# A nanobody against a gp53-like domain from Pseudomonas fluorescens

This site asks a binder to handle several kinds of chemistry at once. Strands carry exposed hydrophobic side chains, a neighboring stretch of small residues offers backbone hydrogen bonds, and acidic groups sit along one edge. A binder has to cover the hydrophobic surface while giving partners to the polar groups it buries.

The target is a gp53-like domain-containing protein from Pseudomonas fluorescens: MAANGWRLDKATGLLEQWGSGFCGAESTSAAIDFPTPFAEVYNCFGNKVTPNNQDNDGNASGALAISATQYQLFNDSFTFGATIHWRALGKAPGY

The starting nanobody is: EVQLVESGGGLVQAGGSLRLSCVASGISIRRALLAWYRQPPGNERDWVATIFRRSPNYADSVKGRFTVSRDNAKNTLYLQMNSLEPEDTATYYCWDLRYRIWGQGTLVTVSS

Modelled complex:
Amino acid sequence: MAANGWRLDKATGLLEQWGSGFCGAESTSAAIDFPTPFAEVYNCFGNKVTPNNQDNDGNASGALAISATQYQLFNDSFTFGATIHWRALGKAPGY
Amino acid sequence: EVQLVESGGGLVQAGGSLRLSCVASGISIRRALLAWYRQPPGNERDWVATIFRRSPNYADSVKGRFTVSRDNAKNTLYLQMNSLEPEDTATYYCWDLRYRIWGQGTLVTVSS
Repeated sequence: MAANGWRLDKATGLLEQWGSGFCGAESTSAAIDFPTPFAEVYNCFGNKVTPNNQDNDGNASGALAISATQYQLFNDSFTFGATIHWRALGKAPGY
Repeated sequence: EVQLVESGGGLVQAGGSLRLSCVASGISIRRALLAWYRQPPGNERDWVATIFRRSPNYADSVKGRFTVSRDNAKNTLYLQMNSLEPEDTATYYCWDLRYRIWGQGTLVTVSS
């Protein structure tokens, strides 16, 4: 199982995907392809990793599905970039 | 009550420019993640650009030609579209992540 990956429940067509990436302070990432395309994204969310520092900003960071095939990371910390861990759920193609 | 209202669309010849506006009411755009999408005739809605704080990102098809910006004092998101091509013909929508809302759209038609 890779650090970025996906799992398809063939009985239902439920597709789960996951990953992580870096997002700079007060920014969004470029568009990033999902490991495999969805037909429809139900949810996409993420959280930043702050292992040795308290998040001083306490602000919005996460992931946003911008289409069925791509997502962006976003990070509202004014001081630090962060690794964002993300998950997405949705419908696989062909279901 | 939260609303987004797009304006500035119209008919323009290829190579021309337009500036779209999206005025928000009922919310502040100051810390919002905002996006522009477009729906070409007979096609699905495509992502165009995202802006968060001062960090814009663009779809490859518009990079270098379109610029997204915002004016917090006017609570308005802008899309400056230059070097327009017939493939840019679409209804353009603004979108806010927090409320997951769309505006009514503004039609841009680019003639060859």

Residues are numbered sequentially along each chain, without an antibody numbering scheme. Nothing here comes from an assay: structures and effects on binding are all computed.

At the start, binder L33, F52, W95 and L97 cover target L64 and F74. Binder R31 and R53 pair with target D76, and R53 also with E26. Binder S55 and N57 hydrogen-bond along target T28 to A30, and T50 to Q72. From the framework, Y37 bonds to the backbone of target I66, while W47 rests against A31 and I66. Every swap is in the binder, and each variant is built from and compared with the parent sequence, the best design up to that point.

## The acidic edge and the T28 stretch

Due to R31N, R53E, S55K and N57D together, the predicted interaction is badly undermined, and no reliable pose emerges. Both arginines that paired with target D76 are gone, and E53 would face the acids that R53 used to balance. Charge repulsion is a likely cause, though the swaps at 55 and 57 may also disturb the bonds to the target's backbone.

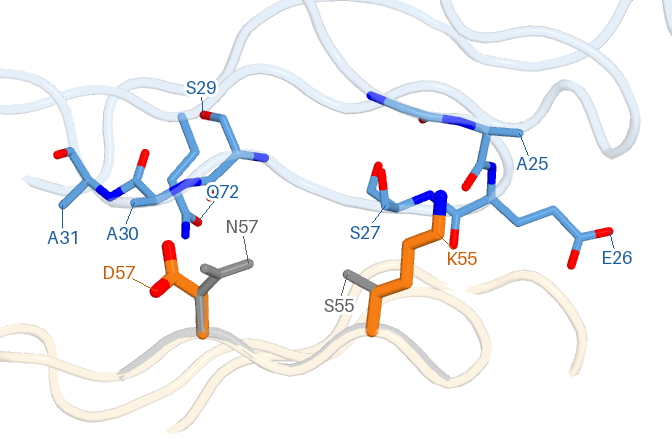
N57D and S55K laid onto the parent's pose near target E26, S27, S29 and A30, with old side chains gray, new ones orange and target residues blue. In every panel, a dashed line is a polar contact in that particular model; the discussion ignores those that don't recur across predictions.

The model says S55N leaves the interface essentially intact. Like serine, asparagine lies against target S27 and hydrogen-bonds to the backbone of T28. Either short polar side chain seems able to do this job, and the parent keeps S55.

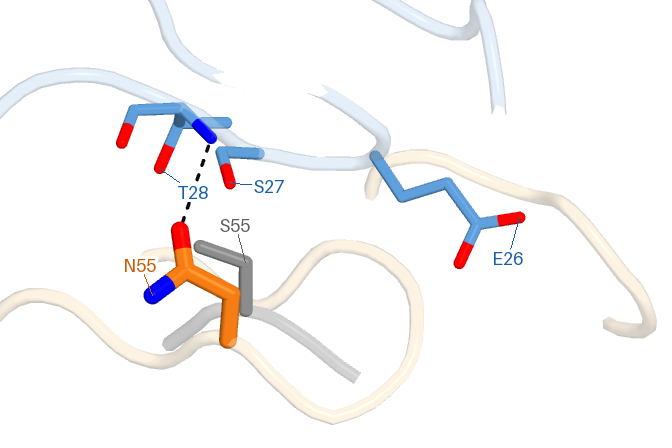
S55N beside target E26, S27 and T28.

## The hydrophobic patch around L64 and F74

For the variant with R30S, A32S, R54S and L97F, the computed verdict is inconsequential. Positions 30, 32 and 54 have no lasting target contact before or after, while F97 meets target L64 instead of F74. Binder F52 picks up S27 but loses F74 and N75, and R31 loses its salt bridge to D76. Gains and losses may cancel, and the parent is unchanged.

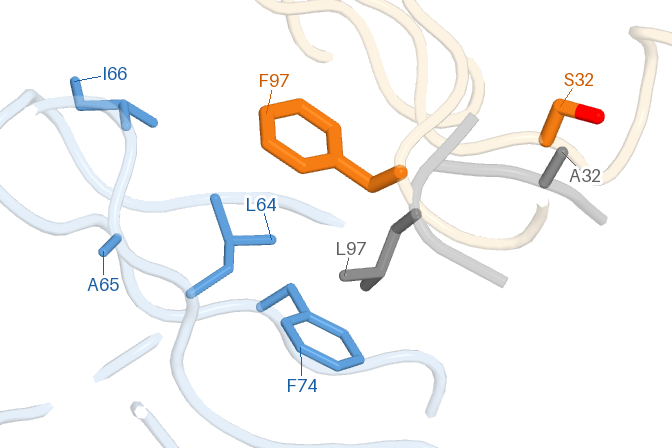
L97F and A32S with target L64, A65, I66 and F74.

In silico, the F52H variant's affinity falls far below the parent's, with no dependable pose. F52 spans target T28, F74, N75 and D76. Histidine keeps a flat ring but is smaller and more polar, so this single swap suggests that the spot needs a broad nonpolar face.

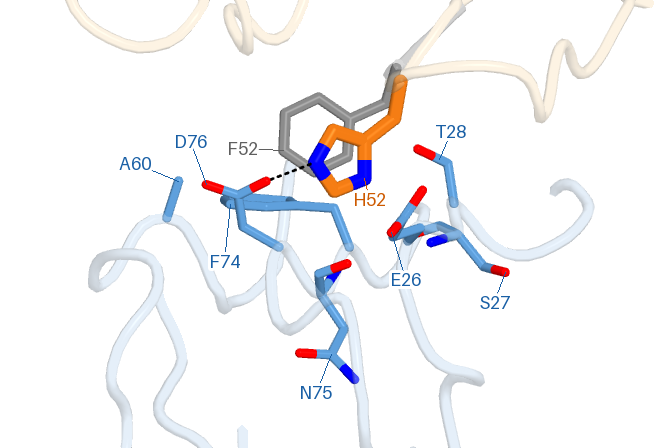
F52H among target T28, F74, N75 and D76.

When it comes to R31T, F52V and N57D, predicted binding gets much worse, and the model cannot place the binder with confidence. Threonine cannot form the salt bridge to target D76, valine offers much less surface than the ring, and aspartate lacks the amide that can donate to backbone carbonyls. Any of these could contribute.

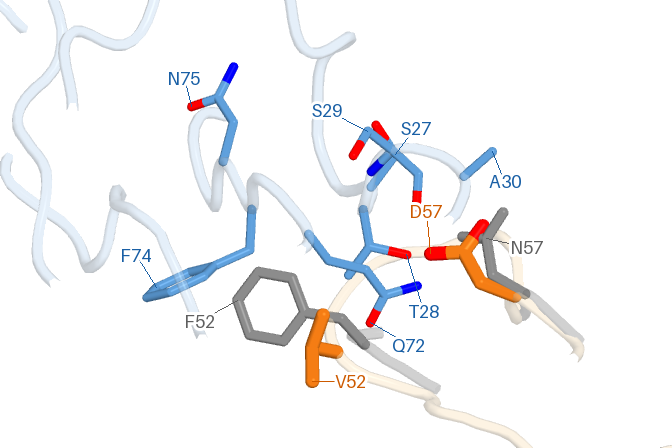
F52V and N57D laid onto the parent's pose near target T28, S29, A30 and F74.

Within the binder, combining L33I, T50A, R53S and L97E sharply decreases expected affinity and leaves the pose uncertain. A50 has no hydroxyl for target Q72, and S53 has no charge for E26 or D76. E97 would put an acid against F74, beside a reshaped side chain at 33. The individual costs cannot be separated.

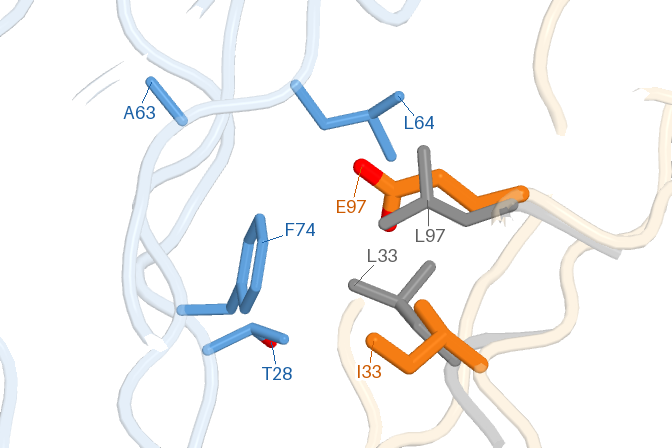
L97E and L33I laid onto the parent's pose by target L64 and F74.

## The rim around A30 and D76

Due to N57H, L97F and R100N, the modelled interaction is reinforced. H57 gives up asparagine's bond to the backbone of target A30, but keeps those to T28 and S29 and lays its ring against all three residues. F97 covers both L64 and F74, where leucine reached only F74. Position 100 stays clear of the target, and binder F52 trades N75 for S27.

The added ring packing plausibly explains the gain, though no single swap can be credited, and L97F also appeared in a neutral variant. All three enter the parent sequence.

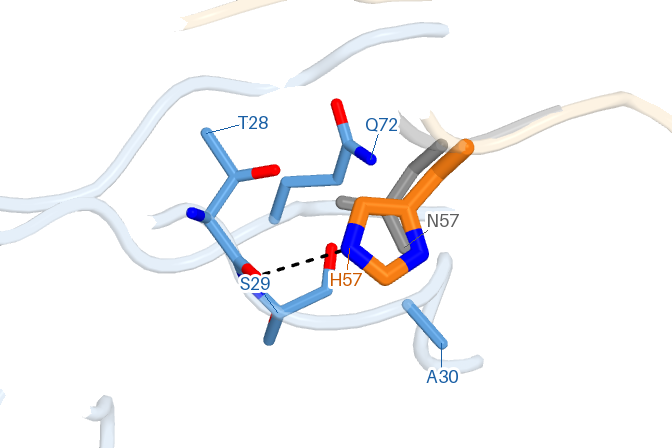
N57H alongside target T28, S29, A30 and Q72.

The model says R31M greatly weakens the interface, to the point that no convincing pose remains. In this parent, R31 forms a salt bridge with target D76 and a hydrogen bond with target N59. Methionine is also long and flexible but can replace neither, which points to the charged, hydrogen-bonding tip as the useful part.

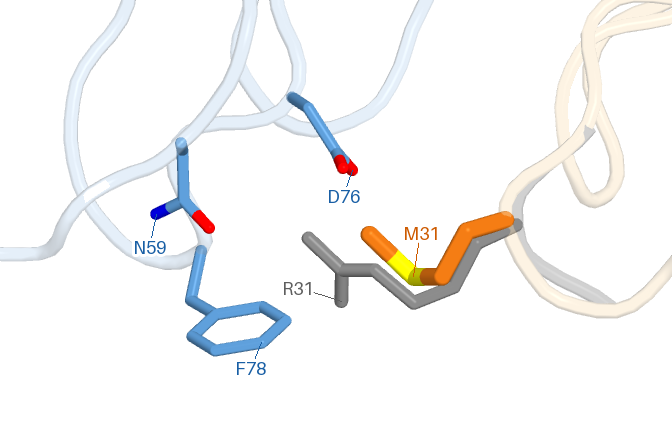
R31M laid onto the parent's pose near target N59, D76 and F78.

For I29V, R30S, R53K and Y99H together, the computed verdict is beneficial. Only position 53 is in steady contact with the target. Lysine keeps the salt bridge to D76 and the packing on E26, but drops arginine's salt bridge to E26 and its packing on D76. Binder S55 also loses its bond to the T28 backbone. These contacts do not explain the improvement. All four swaps are carried forward.

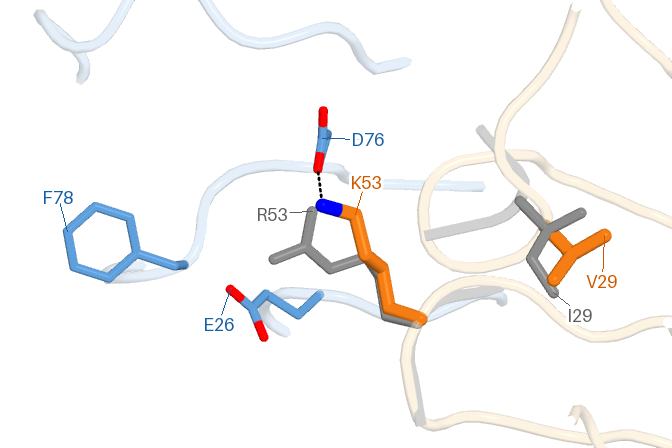
R53K and I29V with target E26, D76 and F78.

## The central face and CDR3

In silico, the variant with L33I, K53N, S55G and F97G drops far below the parent in affinity and has no trustworthy pose. Glycine removes the ring covering target L64 and F74, isoleucine reshapes the other residue covering both, and N53 takes a positive charge away from D76. S55 only grazes the target in this parent, so the other losses look more important.

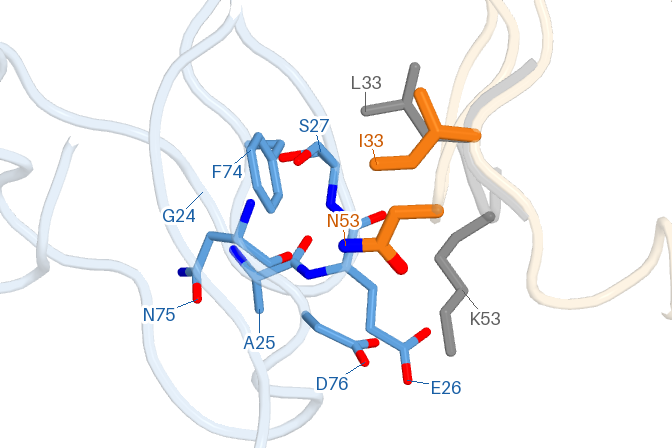
L33I and K53N laid onto the parent's pose near target E26, F74 and D76.

As for F52H, S55Q, H57A and F97M, predicted binding gets much worse, without a well-defined complex. F52H was already costly alone. In addition, alanine cannot make H57's bonds to target T28 and S29, methionine replaces the flat ring over L64 and F74, and glutamine adds length at 55. What these three add to the damage is unknown.

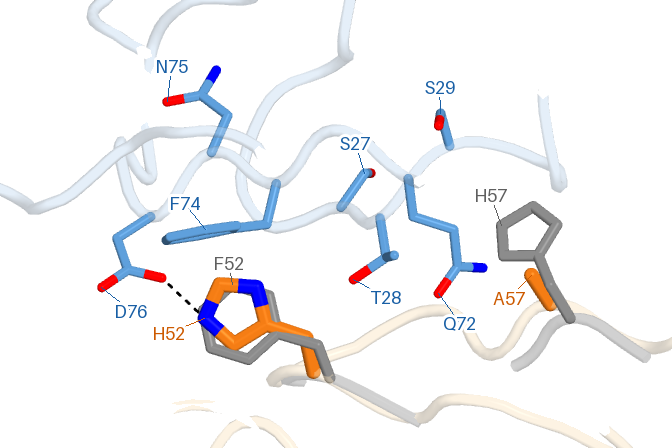
F52H and H57A near target T28, S29, F74 and D76.

Making L33S, F52D, S55N and W95Y in the binder greatly decreases its expected affinity, and the pose becomes unreliable. Three residues that cover target L64 or F74 turn smaller and more polar, and D52 would bring a negative charge next to D76. These are likelier causes than S55N, which was tolerated alone in an earlier parent.

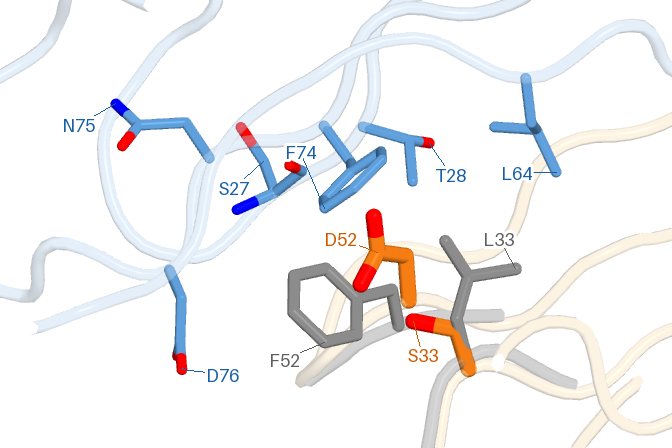
F52D and L33S laid onto the parent's pose by target L64, F74 and D76.

Due to T50S, F52L, K53N and H57Y, the predicted interaction is severely undermined, with no credible pose. Serine lacks threonine's methyl group beside target Q72, leucine lacks the ring over F74, and asparagine cannot form the D76 salt bridge. Tyrosine is larger than histidine and may not fit against S29 and A30. Even fairly conservative swaps can be costly in combination.

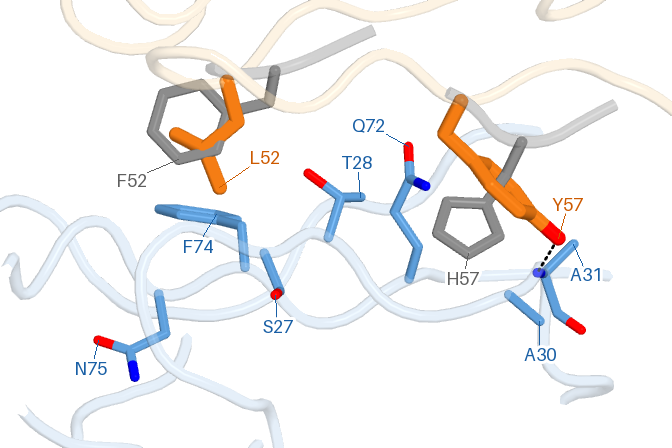
F52L and H57Y near target T28, A30 and F74.

The model says R98K leaves the interface about as it is. Neither side chain holds a contact with the target, and the charge is the same, so little effect is unsurprising. R98 stays in the parent.

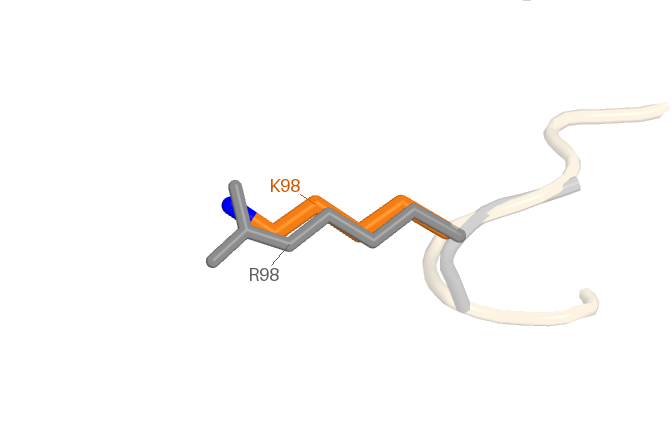
R98K, with no target residue close enough to draw.

For L33I, T50S, S55N and F97S, the computed verdict is strongly detrimental, and the binder's placement is uncertain. S97 puts a small hydroxyl group where a ring covered target L64 and F74, while I33 and S50 alter the packing on that patch and on Q72. Every variant containing L33I fares badly, but each also removes the large nonpolar side chain at 97, so isoleucine itself cannot be blamed.

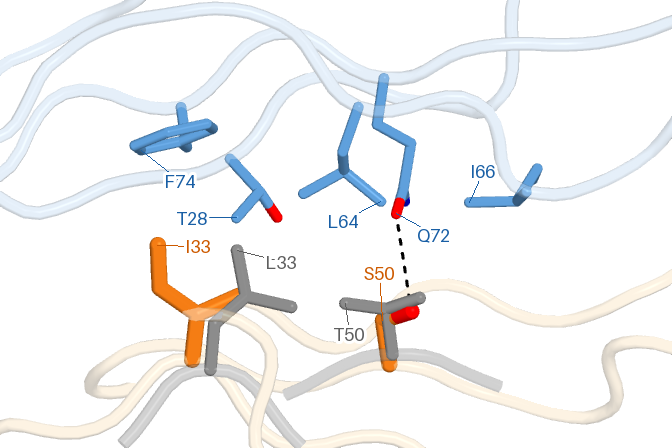
L33I and T50S with target L64, Q72 and F74.

## The CDR2 turn over E26 and S27

In silico, the P56T variant's affinity improves over the parent's. Neither proline nor threonine makes a steady target contact, but binder F52 now also reaches target E26. Removing proline's backbone constraint may let the loop settle more closely, an indirect effect that the contacts only hint at. T56 joins the parent sequence.

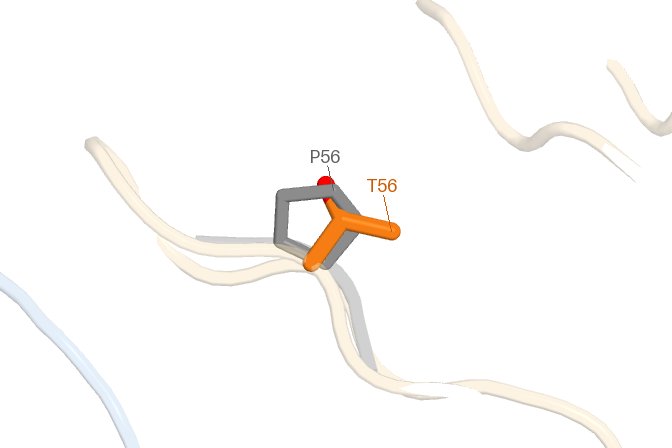
P56T, with no target residue near enough to be shown.

When it comes to S55Q, predicted binding gets much worse. Glutamine keeps serine's packing on target S27 and its bond to the T28 backbone, but the neighbors suffer. Binder L33 loses T28, F52 loses E26, and R54 loses its backbone-to-backbone bond with E26. Since the shorter asparagine was tolerated in an earlier parent, the extra length may be pushing the loop out of place. S55 is retained.

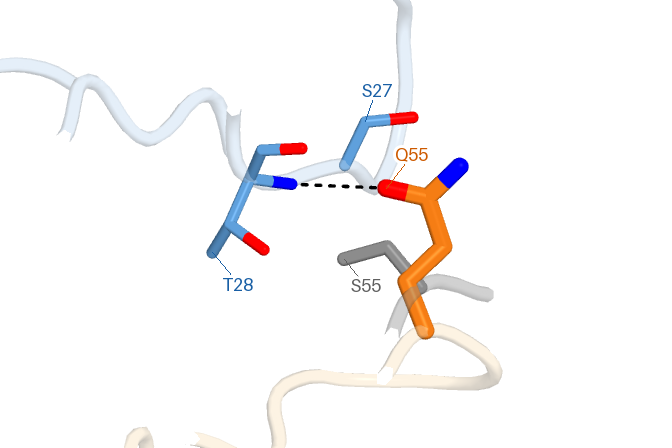
S55Q beside target S27 and T28.

Within the binder, the R54Y swap decreases expected affinity. Tyrosine preserves the backbone bond and the packing with target E26, but loses arginine's salt bridge to E26 and its hydrogen bond to the F78 backbone, which probably accounts for the drop. R54 had no steady contact in the starting design, where R54S was part of a neutral variant, so its value seems to depend on how the loop sits. The parent keeps R54.

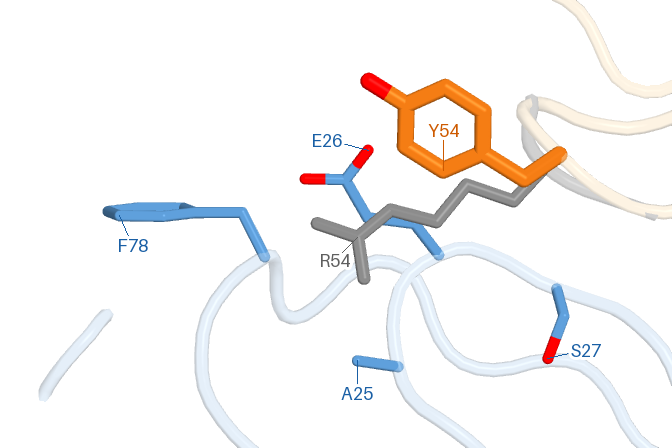
R54Y with target A25, E26, S27 and F78.

## The whole interface

The best design carries I29V, R30S, R53K, P56T, N57H, L97F, Y99H and R100N. It is predicted to bind far better than the starting nanobody, with a confidently modelled interface.

Its sequence is: EVQLVESGGGLVQAGGSLRLSCVASGISVSRALLAWYRQPPGNERDWVATIFKRSTHYADSVKGRFTVSRDNAKNTLYLQMNSLEPEDTATYYCWDFRHNIWGQGTLVTVSS

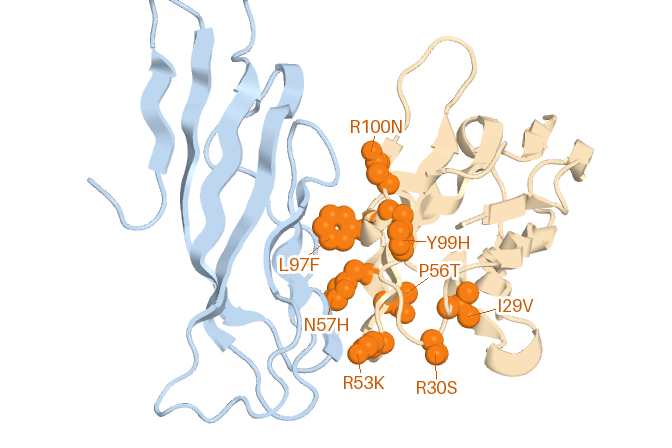
The final complex, with the target pale blue, the binder pale orange and side chains that differ from the start as orange spheres.

## What the target wants

The predictions favor broad nonpolar cover over target L64 and F74, supplied by binder L33, F52, W95 and F97. The evidence is clearest for phenylalanine at 52, where even histidine is very costly. Around this core, the best design keeps T50 bonded to Q72, and framework Y37 and W47 against I66, although those two are never varied.

At the acidic edge, the predictions favor positive charge: lysine or arginine at 53 for target D76, and arginine at 54 for E26. Arginine at 31 is also worth keeping, given the cost of R31M, even though it is not among the final model's steady contacts.

Along target S27 to A30, they favor a short polar residue at 55 and, on evidence from a combined variant, histidine at 57, which both packs and hydrogen-bonds. Threonine is preferred to proline at 56 despite making no steady contact.

The predictions argue against acids near E26 and D76, small or polar residues over the hydrophobic patch, uncharged replacements on the basic rim, and a long side chain at 55.